# Minibinder mutations against glyceraldehyde-3-phosphate dehydrogenase

The target was glyceraldehyde-3-phosphate dehydrogenase (NAD(P)(+)) (phosphorylating).

Target sequence: MVESTGRFTDRKGASKHLKAGAKKVLLSAPGKNPDITIVKGVNEHLYDKGKHHIISNASCTTNCLAPIVKVLNDNFGIDVGFMVTVHAYTADQRIVDGPHKDLRRARSAALSIVPTTTGAAKAVAEVIPALKGKIDGMAMRVPVADGSIVDFVCELEKKPSIAEINQVFKTISQHELKGIIEYSEDSLVSADIIGNPHSSIFDSQLTRTLPIPEHEMVEIVGWYDNEWGYSNRVVDVMQIL

Starting minibinder: DRIRRLARMAIAIIRRRFPGITAEELLELVEIAEERMANGGFDVDDDVDYDDEEFVKEVAELYEAMKEIIEEEQ

This is the structural model for those sequences.
Amino acid sequence: MVESTGRFTDRKGASKHLKAGAKKVLLSAPGKNPDITIVKGVNEHLYDKGKHHIISNASCTTNCLAPIVKVLNDNFGIDVGFMVTVHAYTADQRIVDGPHKDLRRARSAALSIVPTTTGAAKAVAEVIPALKGKIDGMAMRVPVADGSIVDFVCELEKKPSIAEINQVFKTISQHELKGIIEYSEDSLVSADIIGNPHSSIFDSQLTRTLPIPEHEMVEIVGWYDNEWGYSNRVVDVMQIL
Amino acid sequence: DRIRRLARMAIAIIRRRFPGITAEELLELVEIAEERMANGGFDVDDDVDYDDEEFVKEVAELYEAMKEIIEEEQ
Repeated sequence: MVESTGRFTDRKGASKHLKAGAKKVLLSAPGKNPDITIVKGVNEHLYDKGKHHIISNASCTTNCLAPIVKVLNDNFGIDVGFMVTVHAYTADQRIVDGPHKDLRRARSAALSIVPTTTGAAKAVAEVIPALKGKIDGMAMRVPVADGSIVDFVCELEKKPSIAEINQVFKTISQHELKGIIEYSEDSLVSADIIGNPHSSIFDSQLTRTLPIPEHEMVEIVGWYDNEWGYSNRVVDVMQIL
Repeated sequence: DRIRRLARMAIAIIRRRFPGITAEELLELVEIAEERMANGGFDVDDDVDYDDEEFVKEVAELYEAMKEIIEEEQ
């Protein structure tokens, strides 16, 4: 029997399900101290049925970012990178401001952006350990119904052209990462993403170089349906268990 | 130096995602993120270990570097 939980679940809570007779516990969110964190398309081959009983499927943002980062690192080598997710507000989110006497917060809400700390980029190191200490990130919550973006800027060791980067993603989306990464040449907006089951929709129109002092950086953009894409990954991981 | 590289990347992304954002508006976003972290405000879709002292320290240093860079550009 496989149990699925979608909340802030630690090992102690997950162990109660095992003691109650479940053979596996799948955390449909990042978990504290799982036996393994799995992102489909990145590290699911490391799953050991005999050893791994508490499994995390990470977050929707990590599921979008990690395949992109794996492709970049495998082909070009990542030295350092930073991710900003522009993430949809959902009706169920309970981002609660502290005591609020400050009209400046009301003006920031009028800008319709809620900046927040996220560990989703750092969590990539749980599934790609070679990148520990190299990747970090931040989140910007915006008032859209569904459909989120990951914007990733990095320094690559091999210095490929934009065309070389795009071709690698086009090829791998048709083969090894088919169903995980979709390659798009369309002019996408968040509304176009709704209902797409891929973990990441690579936006080839937005691949570019950024002039940052003393470094040439590359910008990669991936879109995702933060609800439907992630739900598909939860089902995929349950089938592996 | 690594923290300032990350801060420049963060600023660059935010400016590209929100074209026309002013330095004052960008500083405000960073200050809100700092205040939320200090008050335990989290991204509810992300199970982040805010008890990790190294992570919290690194994020605090990142936010300070971002503010310094934005102010230098004014």

All structures and effects on binding described here were computed from modelled complexes, and none was measured.

## The three helices and the acidic loop

The starting design served as the first template for R36A/Y63F. Binder R36, in helix 2, had formed a salt bridge with target D97 and lain against V114, while binder Y63, in helix 3, had hydrogen-bonded to target T117 and touched M138. Predicted affinity was much lower. A36 made no lasting contact and F63 only grazed target M138. Losing the charge, the hydroxyl or both probably explained the drop.

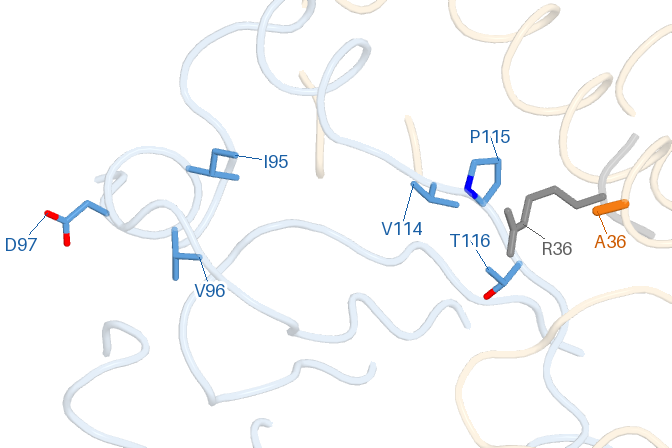
R36A near target D97 and V114, with the old side chain gray, the new one orange and target residues blue. Each close-up shows one of several predicted models, with close polar atoms joined by dashes; some don't hold up in repeat predictions, and the text doesn't count them.

R2T/I13N altered helix 1, where binder R2 had hydrogen-bonded to the backbone of target G133 and binder I13 had rested on target F82, M83, V84, D151 and V153. The pair was predicted to be strongly deleterious, and the binder could not be placed reliably. Asparagine may have suited this largely nonpolar patch poorly, although R2T could also have contributed.

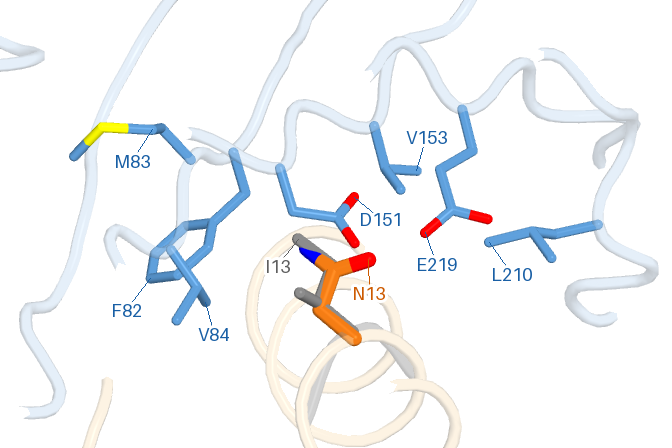
I13N overlaid on the template's pose, with target F82, V84, D151 and V153.

A12I/D47Y changed two little-used binder positions: A12 had no stable target contact, and D47, in the acidic loop, only brushed target P30. The modelled interaction got stronger, and this variant became the template. Y47 lay against target P30 and S59, while I12 lightly touched target L210 and M217. Added surface, perhaps chiefly the ring against proline, apparently outweighed a lost hydrogen bond from binder Y50 to the target T117 backbone.

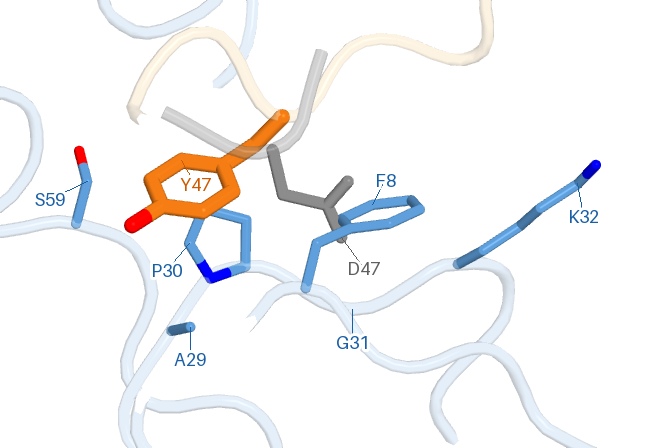
D47Y beside target P30 and S59.

In L6M/E58N, the original binder L6 had touched target F82 and D136, and binder E58 had sat near the like charge of that same aspartate. The predicted effect was positive, and both mutations were carried forward. M6 extended across target V80, F82, K134, I135 and D136, whereas N58 had no persistent contact. Binder D52 also gained a salt bridge with target K122. Broader packing and relief of repulsion were both plausible causes.

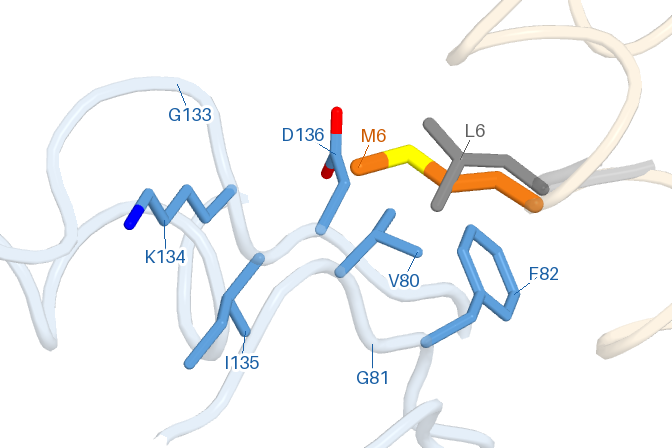
L6M with target V80, F82, K134, I135 and D136.

## Charged contacts and neighbouring nonpolar patches

R17L/D46E replaced two salt-bridging residues. Binder R17 had paired with target D151 and touched V86; binder D46 had paired with target R141, hydrogen-bonded to T118 and touched A120. The variant was predicted to be neutral, so the template stayed. L17 settled against target V84 and V86, but E46 found no regular partner. The leucine's packing, with new contacts from binder R16 to target L206, R208 and E219, may have offset the losses.

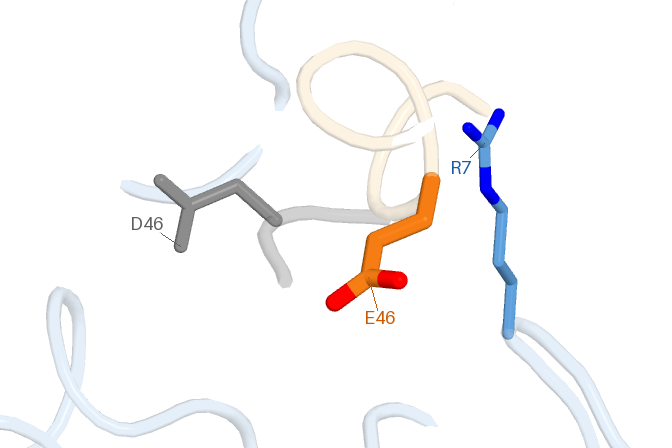
D46E near target R7, with the template overlaid on the variant's pose.

Binder E35 had formed a salt bridge with target R105, and binder L62 had leaned on target F82, before E35R/L62P changed both. This was a far poorer predicted binder, with no trustworthy pose. Arginine could have repelled target R105, and proline, which lacks a backbone NH, could have disrupted the binder's helix 3.

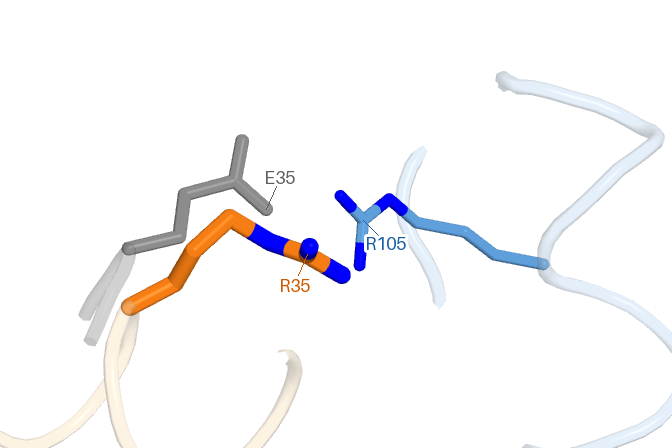
E35R overlaid on the template's pose, with target R105.

M6G/F18V shrank two binder side chains. M6 had spanned the target patch around F82, and F18 had covered target V86, I113, M140 and V142. Predicted affinity fell sharply. G6 scarcely reached target F82, and V18 retained only target I113. Both patches probably needed more nonpolar bulk, and glycine may also have loosened helix 1.

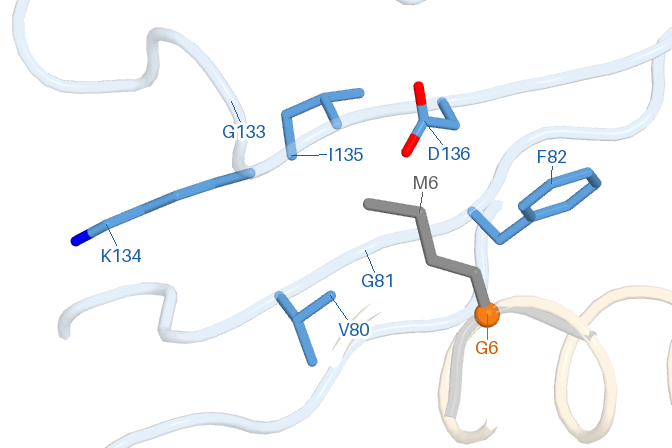
M6G with target V80, F82 and K134 to D136.

R36E/Y63L came next. In this template, binder R36 had hydrogen-bonded to the target P115 backbone, and binder Y63 still engaged target T117 and M138. The modelled interaction got weaker and the pose shifted. E36 only skimmed target P115, L63 lost steady contact, and the binder's salt bridges to target R105 and K122 disappeared. As with R36A/Y63F, removing both hydrogen-bond donors was a likely cause.

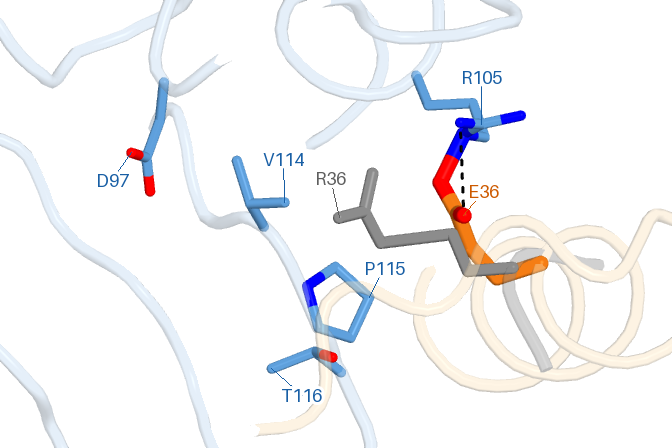
R36E with target D97, R105, V114 and P115.

E25R/D46L exchanged binder E25, which had touched target L111, and binder D46, the partner of target T118, A120 and R141. The predicted effect was strongly negative, and no dependable pose emerged. R17L/D46E had given up the aspartate's contacts without a net cost, so their loss alone was an incomplete explanation. Removing negative charge at both sites may have mattered.

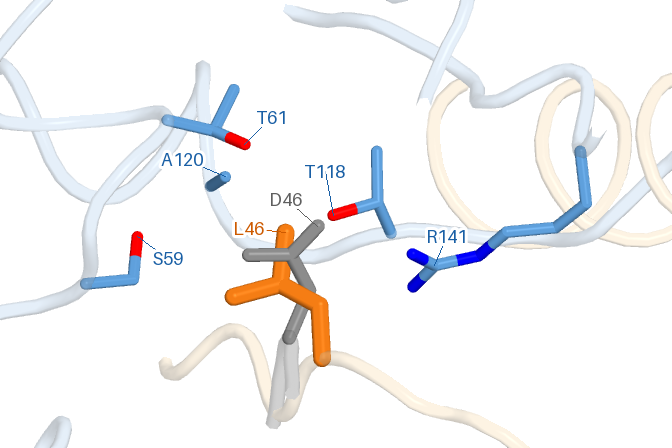
D46L overlaid on the template's pose, with target T118, A120 and R141.

## The target strands around F82 and the binder loop

For M9F/V44P, binder M9 had lain across target V80 to F82, V153 to E155 and M217, while binder V44 had only glanced off target Q93 and R141. Predicted affinity was essentially unchanged, and the template was retained. F9 kept the methionine's partners except target C154, and P44 had no consistent contact. The strand surface seemed to accept either large nonpolar side chain.

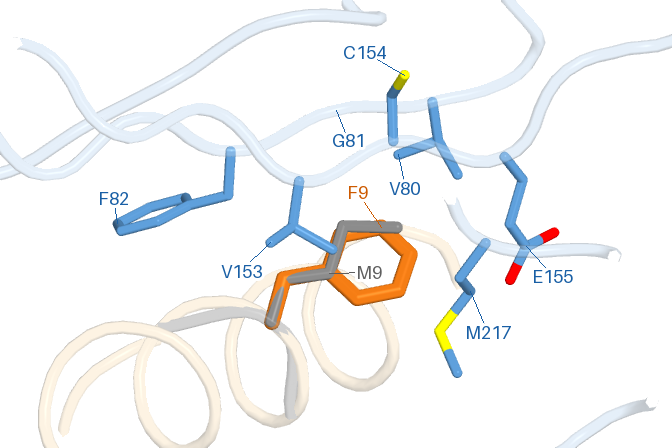
M9F against target V80, F82, V153 and M217.

M9G/M37I removed that same binder methionine side chain and replaced binder M37, which had been in marginal contact with target T117. The variant was predicted to be highly deleterious. G9 made only faint contact with target V153 and M217, while I37 remained marginal at target T117. The uncovered strand surface, perhaps with a less stable helix, was the likelier cause.

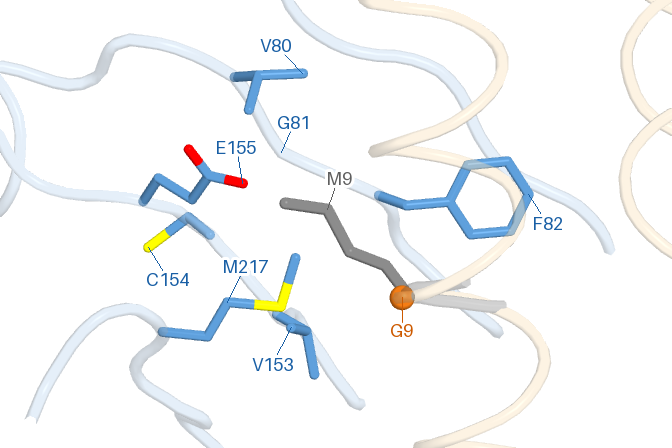
M9G with target V80, F82, V153 and M217.

D43M/L62Y changed binder D43, which had just brushed target Q93, and binder L62, the neighbour of target F82. The modelled interaction got much weaker, leaving no credible placement. Tyrosine may have crowded the leucine's site, or the loop may have needed its acid, but the contacts could not settle this.

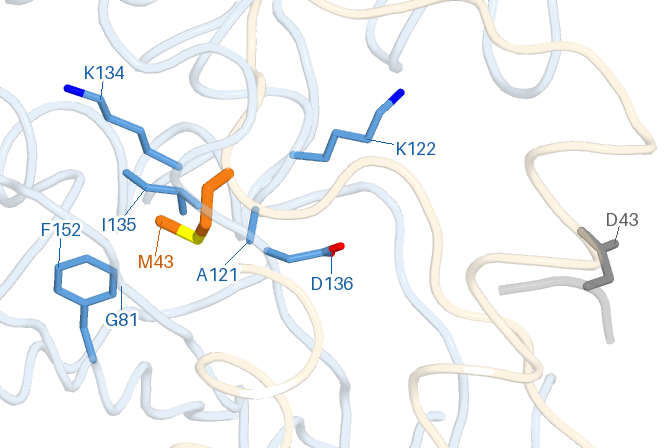
D43M overlaid on the template's pose, with target residues including K122, K134 and D136.

M9Y/A10Y put tyrosines at adjacent binder positions, where M9 had covered the target strands and A10 had sat against target F82. Predicted affinity was far lower. The binder adopted another pose, with Y9 hydrogen-bonding to target E227 and touching W228 and S231, and Y10 against target S231, V234 and V235. Since phenylalanine had fitted at position 9, the extra hydroxyl or the bulk at position 10 probably prevented the original fit.

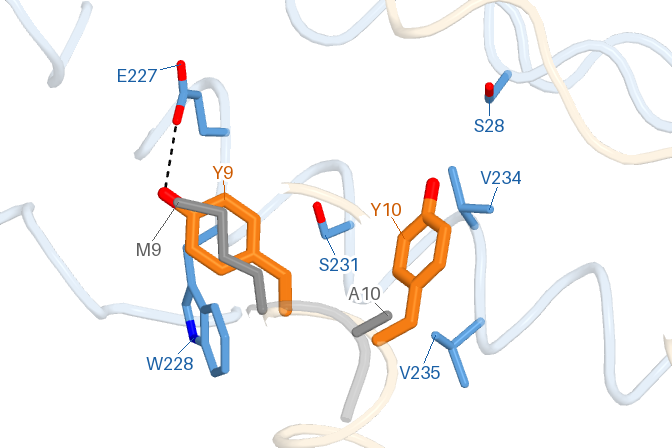
M9Y/A10Y near target E227, W228, S231, V234 and V235, with the template overlaid on the variant's pose.

## The surface around target I113, T117 and V84

F18H/E25Q replaced binder F18, on the nonpolar patch around target I113 and M140, and binder E25, beside target L111. The result was a much poorer predicted binder, docked differently. H18 only grazed target Q239, and Q25 had no stable partner. Together with M6G/F18V, this suggested that position 18 needed both size and hydrophobicity, though neither variant isolated it.

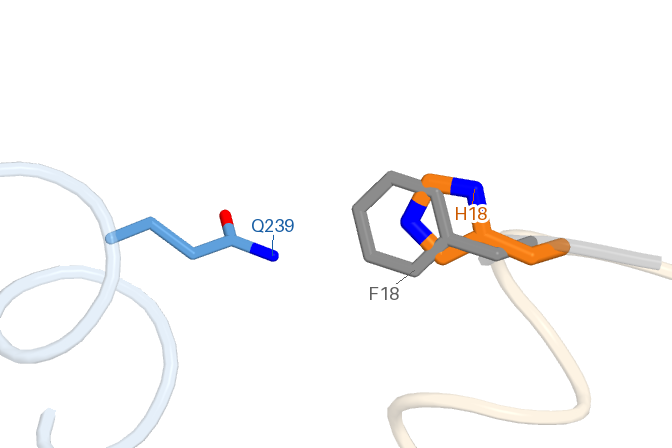
F18H near target Q239, with the template overlaid on the variant's pose.

M37N/V59M changed two binder residues at target T117, which M37 had scarcely touched and V59 had rested against. The pair was predicted to be beneficial and became the template. N37 hydrogen-bonded to target T117, and M59 maintained the packing there. In the binder loop, D45 and D46 gained hydrogen bonds to target T90 and T61, respectively. An amide can pair with threonine as isoleucine could not, a plausible advantage, although V59M may have shared the credit.

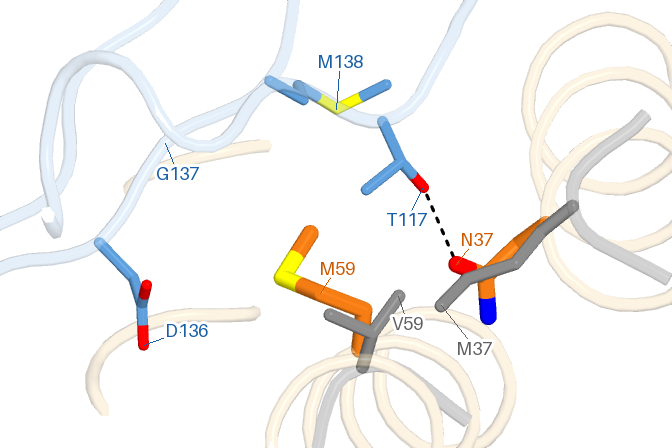
M37N and V59M with target T117 and D136 to M138.

In I13N/L29D, binder I13 had contacted target M83, V84, D151 and V153, and binder L29 had contacted target I113, P115 and M140. The modelled interaction weakened greatly, and the pose was undetermined. Polar groups on two largely nonpolar patches probably lost packing and were costly to strip of water.

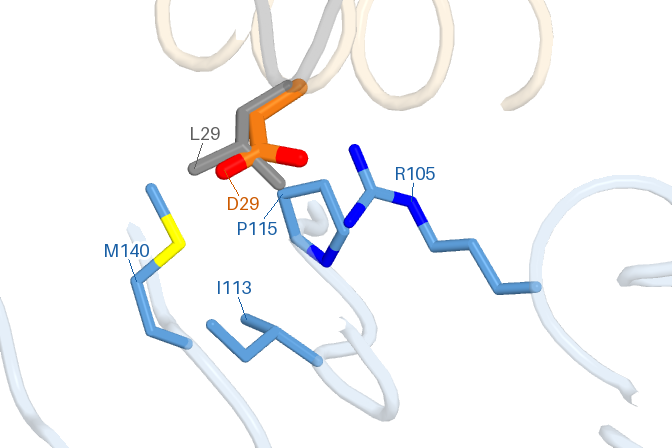
L29D overlaid on the template's pose, with target I113, P115 and M140.

I13E/F55D placed acids at that same binder isoleucine and at binder F55, which had lain along target T117, G119 and K122. Predicted affinity was lower. E13 stayed on the strands and hydrogen-bonded to the backbone of target V84 and V153, but sat near the like charge of target D151. D55 formed a salt bridge with target K122 while losing the other contacts. Repulsion and reduced packing apparently outweighed the new polar bonds.

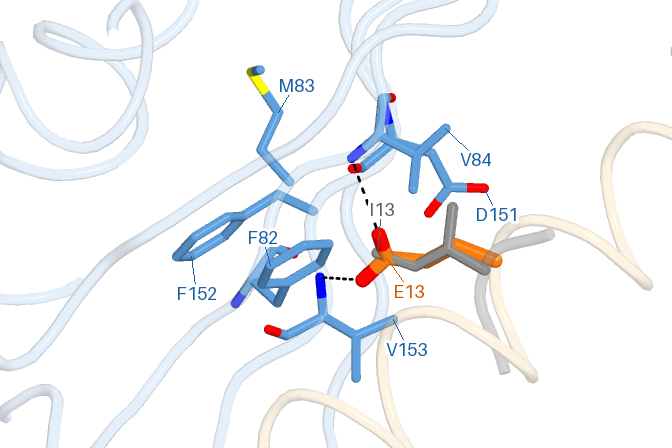
I13E with target F82, V84, D151 and V153.

## What the target favored

The best design carried L6M/A12I/M37N/D47Y/E58N/V59M. It was a far better predicted binder than the starting design, with a confidently modelled interface.

Final minibinder: DRIRRMARMAIIIIRRRFPGITAEELLELVEIAEERNANGGFDVDDYVDYDDEEFVKNMAELYEAMKEIIEEEQ

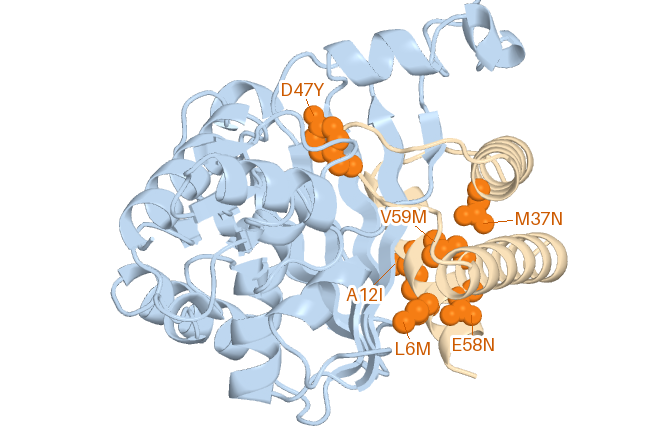
The final complex, with the target pale blue, the binder pale orange and side chains that differ from the start as orange spheres.

Mutations came in pairs, so preferences at single positions remain inferences. The predictions favored nonpolar coverage of the target strands around F82 and V153 by binder M6, M9 (or phenylalanine) and I13, with a small A10 and L62 alongside. On the patch formed by target I113, P115 and M140, they favored binder F18 and L29.

Around target T117, they favored hydrogen bonding from binder N37 and Y63 and packing from binder F55 and M59. Binder R36 complemented target D97, the acidic loop complemented target R141, and binder Y47 covered target P30. A neutral residue was favored at binder position 58, near target D136, while positions 17, 44 and 46 showed some tolerance.

The predictions argued against glycine at binder positions 6 and 9, proline within helix 3, tyrosines at 9 and 10 together or at 62, small or polar replacements on the nonpolar patches, and charges facing like charges on the target.